# Nanobody mutants against adenine phosphoribosyltransferase

The target was adenine phosphoribosyltransferase from Mycolicibacterium vanbaalenii.

Target sequence: MTDIADVIRSLMREVPDFPEPGVHFKDLTPVLADARGLAEVSKAIADAARGADLVAGVDARGFLLGGAVAVTLGIGVLAVRKGGKLPPPVIGATYTLEYGTATLEVPAEGIELAGRSVVVIDDVLATGGTLAATHQLLTRAGANVTGAVVMMELAALGGRAALEPLEVTSLYTA

Starting nanobody, numbered sequentially along the chain: EVQLVESGGGLVQPGGSLRLSCAASGFTVSSATTGWFRQAPGQEREFVAAIRSGSGRTDYSDSAEGRFTISRDNAKNTVYLQMNSLKPEDTGVYFCARVYVDRDNGVHEVWGQGTQVTVSS

All structures and changes in binding were computed, not measured.

## CDR1 and the CDR3 loop

T33L+V99Y, in CDR1 and CDR3, was predicted to leave binding about unchanged. In the starting nanobody, T33 hydrogen-bonded to target E98, and V99 lay against target L154 and L157. The mutant could not be placed reliably, so the fit of the larger side chains was unknown. The starting design remained the parent.

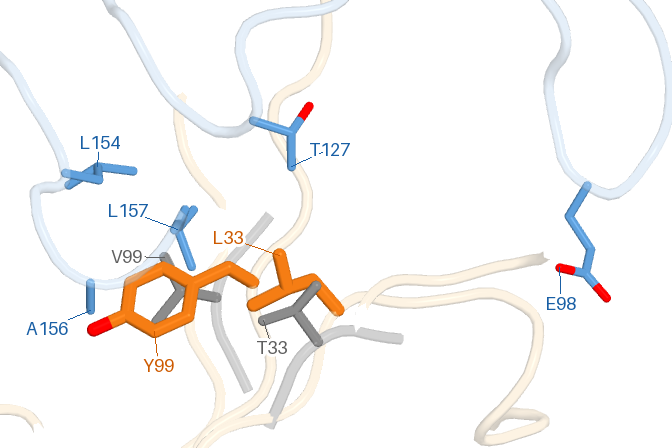
T33L+V99Y, with old side chains in gray, new ones in orange, and target E98, L154, A156 and L157 in blue. These views use one predicted model apiece and draw its polar contacts as dashes; the text follows the consensus of the predictions, so the two can differ.

V107D, in CDR3, was predicted to diminish binding and was dropped. The valine paired its backbone with target K26 and rested against target V124, M152 and L154. The mutant's position was uncertain, but a charge would probably be costly among these nonpolar residues.

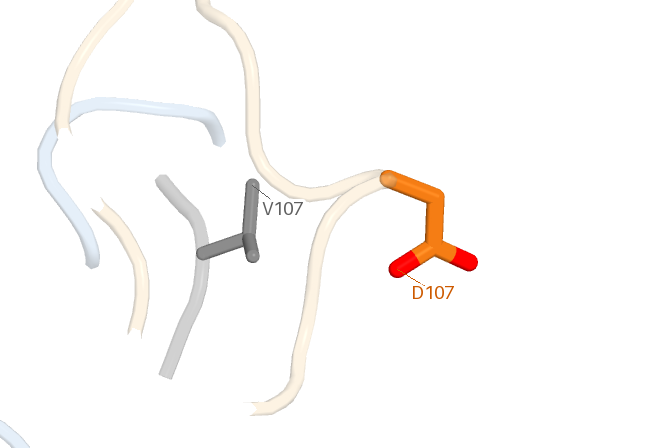
V107D, with the parent overlaid on the mutant's pose and no target residue near enough to draw.

The CDR3 mutant Y100R+G106N+H108Q was predicted to boost binding greatly and became the parent. Position 100 exchanged contact with target Y99 for a salt bridge to target E98. Where G106 had only grazed the surface, N106 met target F25 and hydrogen-bonded to target R61, while neighboring binder N105 gained hydrogen bonds to target R61 and D123. Q108 still touched target P19 and V23 but no longer F25. The added polar contacts plausibly helped, although no mutation was isolated.

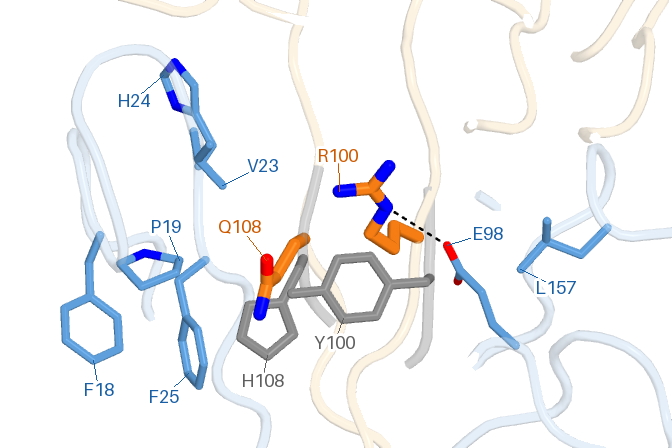
H108Q and Y100R with target P19, V23, F25 and E98.

D102Y+D104F+Q108Y, also in CDR3, was predicted to diminish binding sharply and was discarded. Each ring found a partner: Y102 met target Y99, F104 met target K82, and Y108 extended to target F18 and F25. Elsewhere, binder R100 lost its salt bridge and binder V99 left target A156. The combined bulk may have shifted the loop, outweighing the added contact.

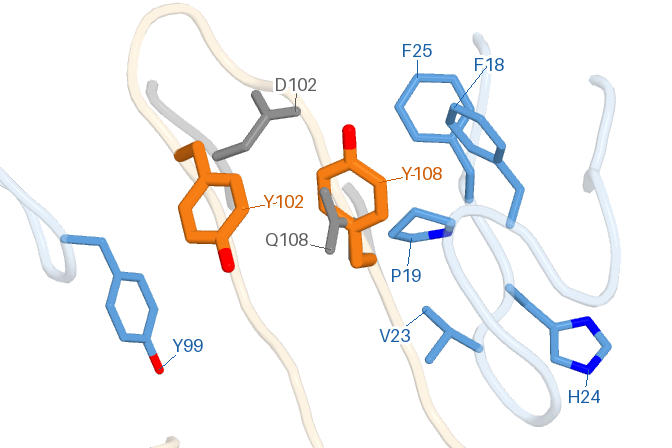
Q108Y and D102Y with target F18, P19, V23, F25 and Y99.

## The CDR3 strand beside target H24 and K26

A large drop in binding was predicted for V107Q, which was not kept. Glutamine preserved the backbone pairing with target K26 and contact with target L154, but lost target V124 and M152. Binder N105 also lost its hydrogen bonds to target R61 and D123. As with aspartate, a polar group appeared ill suited to this hydrophobic site.

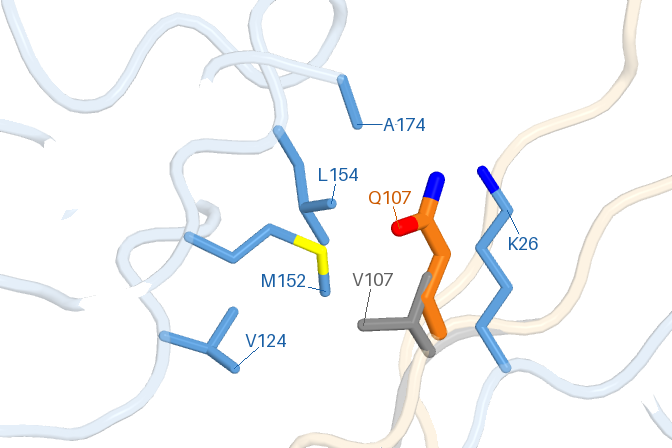
V107Q with target K26, V124, M152 and L154.

E109Q made little difference to predicted binding, and the parent was retained. The salt bridge to target K26 disappeared, but glutamine still lay along that lysine and kept the backbone hydrogen bond to target H24. The charge therefore seemed dispensable, though new contacts elsewhere, including binder R52 with target L157, may have compensated.

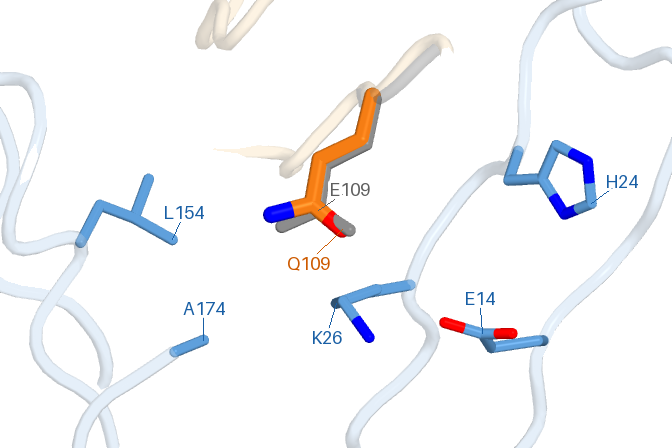
E109Q with target E14, H24 and K26.

V110D was predicted to diminish binding and was set aside. The valine had rested on target V23, whereas aspartate only skimmed target G22 and V23. A carboxylate, which favors water, was probably a poor partner for that nonpolar surface. The binder's R100 salt bridge was also lost.

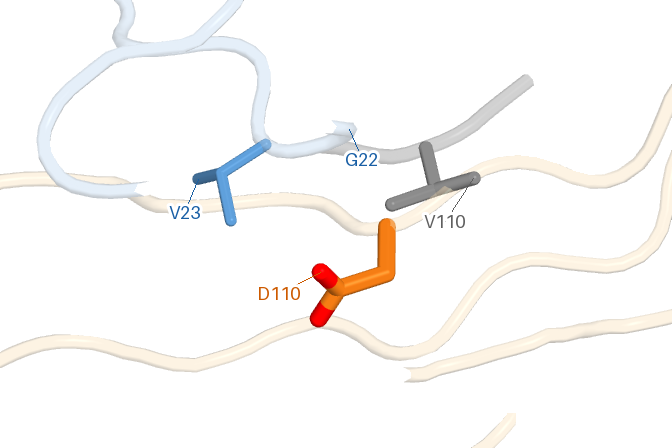
V110D with target G22 and V23.

## CDR2 and the middle of CDR3

R52Q+G54R, in CDR2, was predicted to boost binding and was carried forward. R52 had made only glancing contact with target L157 and G158. The shorter, neutral Q52 settled against L157 and hydrogen-bonded to the backbone of target A156. R54 reached the backbone of target E98, where glycine had made no lasting contact. Either mutation could have supplied the gain, although the R54 bond did not persist in later models.

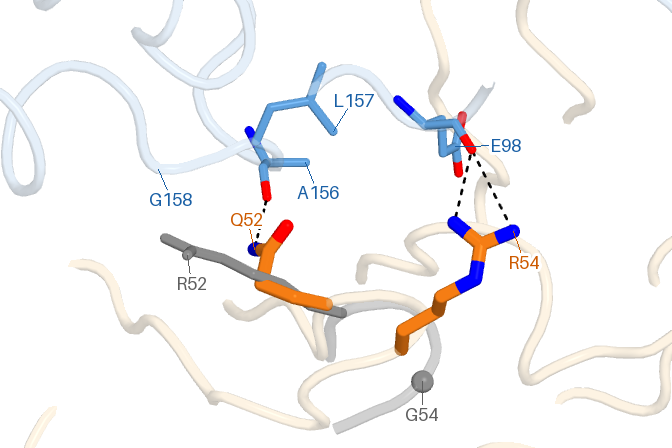
R52Q+G54R with target E98, A156, L157 and G158.

R100N+D104V was predicted to diminish binding severely, so the parent stood. In that parent, R100 formed a salt bridge with target E98, and D104 formed one with target K82 as well as a backbone hydrogen bond to target R61. Removing both CDR3 charges may have cost electrostatic complementarity, but the mutant gave no dependable pose to support this.

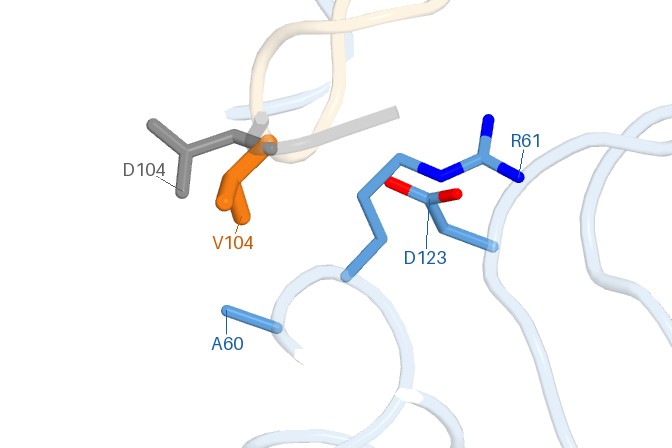
D104V, with the parent overlaid on the mutant's pose, near target A60, R61 and D123.

## CDR3 between target P19 and Y99

Q108L was predicted to boost binding slightly, and this mutant became the parent. Leucine kept the contacts with target P19 and V23 and recovered the one with target F25 that the original histidine had made. An aliphatic side chain likely matched this nonpolar patch somewhat better than an amide.

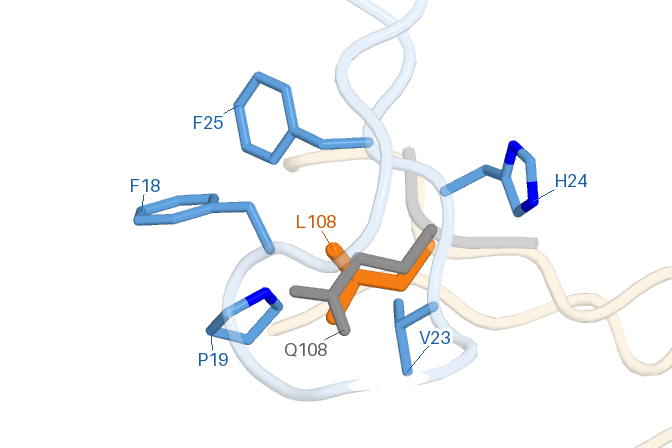
Q108L with target F18, P19, V23 and F25.

For R103E+N106G+V107L, predicted binding was greatly diminished, and the mutations were dropped. Position 103 made little contact before or after its charge reversal. G106 gave up the hydrogen bond to target R61 and most contact with target F25. L107 kept its backbone pairing but touched target M152 in place of V124. Lost anchoring at 106 or a poorer fit at 107 could have contributed, but the effects were not separable.

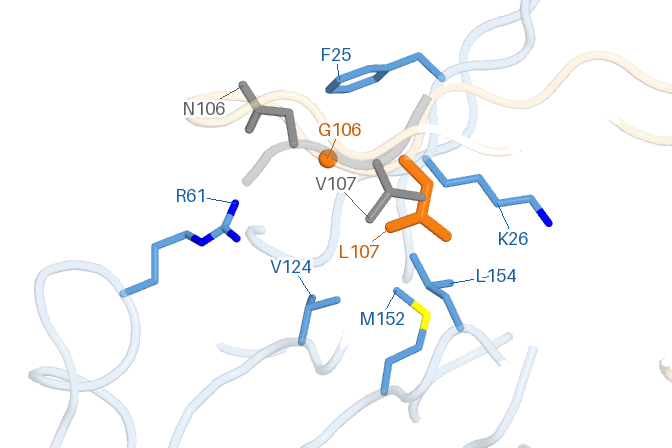
V107L and N106G with target F25, K26, R61, V124, M152 and L154.

S31T+R100G+L108N left predicted binding about level and did not replace the parent. Position 31, in CDR1, still only brushed target E98. G100 lost the salt bridge to E98 and a hydrogen bond to target Y99, and N108 retained only target V23. New contacts from binder V2 to target E20, P21 and V23 may have offset these losses. In this combination, neither R100 nor L108 appeared essential.

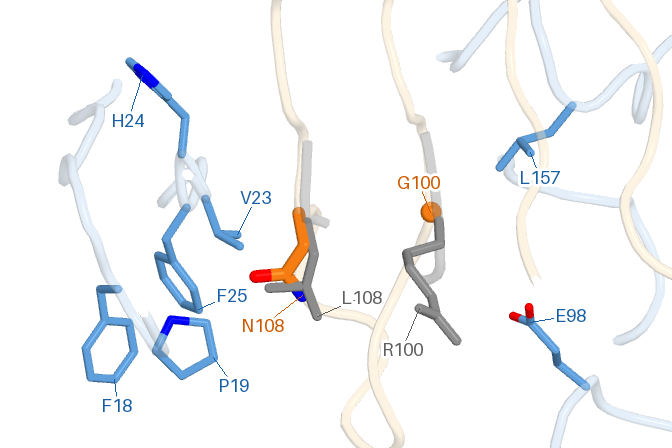
L108N and R100G with target P19, V23, F25, E98 and L157.

R98V+R103W, in CDR3, was predicted to diminish binding steeply and was rejected. Both arginines had been marginal to the parent's interface. V98 made no stable contact, while W103 lay against target K82, L97 and A102. In the framework, binder E44 lost its salt bridge to target R9, and binder F47 left target A155. Accommodating tryptophan may have displaced the nanobody, but the local contacts alone did not explain the decline.

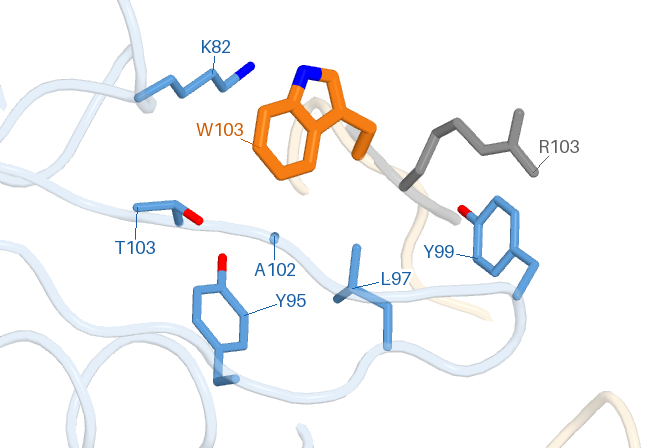
R103W with target K82, L97, Y99 and A102.

## The surface around target A156 and L157

Q52R+R54L+V99I was predicted to diminish binding, and the parent was kept. R52 hydrogen-bonded to the backbone of target L157 but lacked glutamine's packing there and its bond to target A156. Position 54 had no persistent contact as either residue. In CDR3, V99 had touched target L154, A156 and L157, whereas I99 touched only L157. The pattern suggested that this surface suited the smaller residues at 52 and 99.

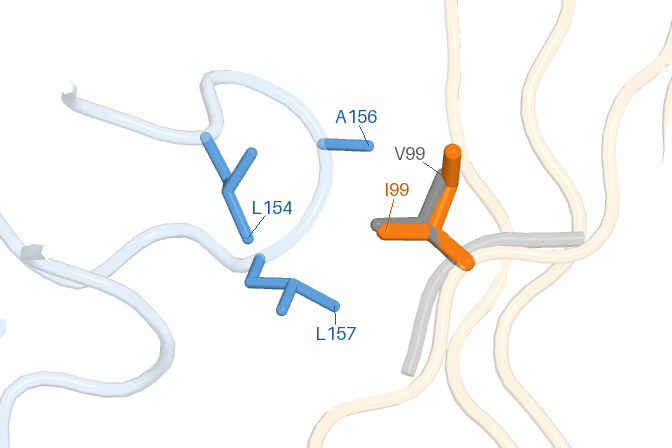
V99I with target L154, A156 and L157.

## The whole interface

The best design carried R52Q+G54R+Y100R+G106N+H108L. It was predicted to bind far better than the starting nanobody, and its interface was modelled with confidence.

Final sequence: EVQLVESGGGLVQPGGSLRLSCAASGFTVSSATTGWFRQAPGQEREFVAAIQSRSGRTDYSDSAEGRFTISRDNAKNTVYLQMNSLKPEDTGVYFCARVRVDRDNNVLEVWGQGTQVTVSS

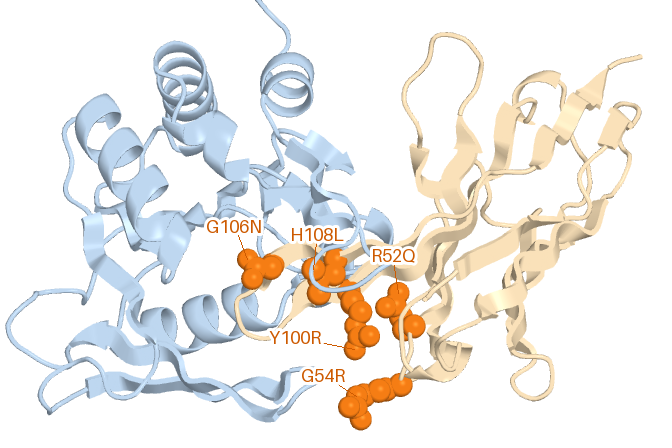
The final complex, with the target in pale blue, the nanobody in pale orange and side chains that differ from the start as orange spheres.

The predictions favored an interface carried mainly by CDR3, with the backbones of binder residues 107 and 109 paired to target K26 and H24. Single mutations gave the clearest preferences: valine at 107 against target V124 and L154, valine at 110 against target V23 and, more weakly, leucine at 108. The charge at 109 was optional.

Evidence from combined mutations was less direct. It favored asparagine at 106 toward target R61, glutamine at 52 and valine at 99 against target A156 and L157, and charges at 100 and 104 complementary to target E98 and K82, although R100 could be spared in one mutant. The predictions disfavored polar or acidic residues at 107, an acid at 110, the joint removal of the charges at 100 and 104, and combinations that added large aromatic residues to CDR3, even when those residues made new contacts.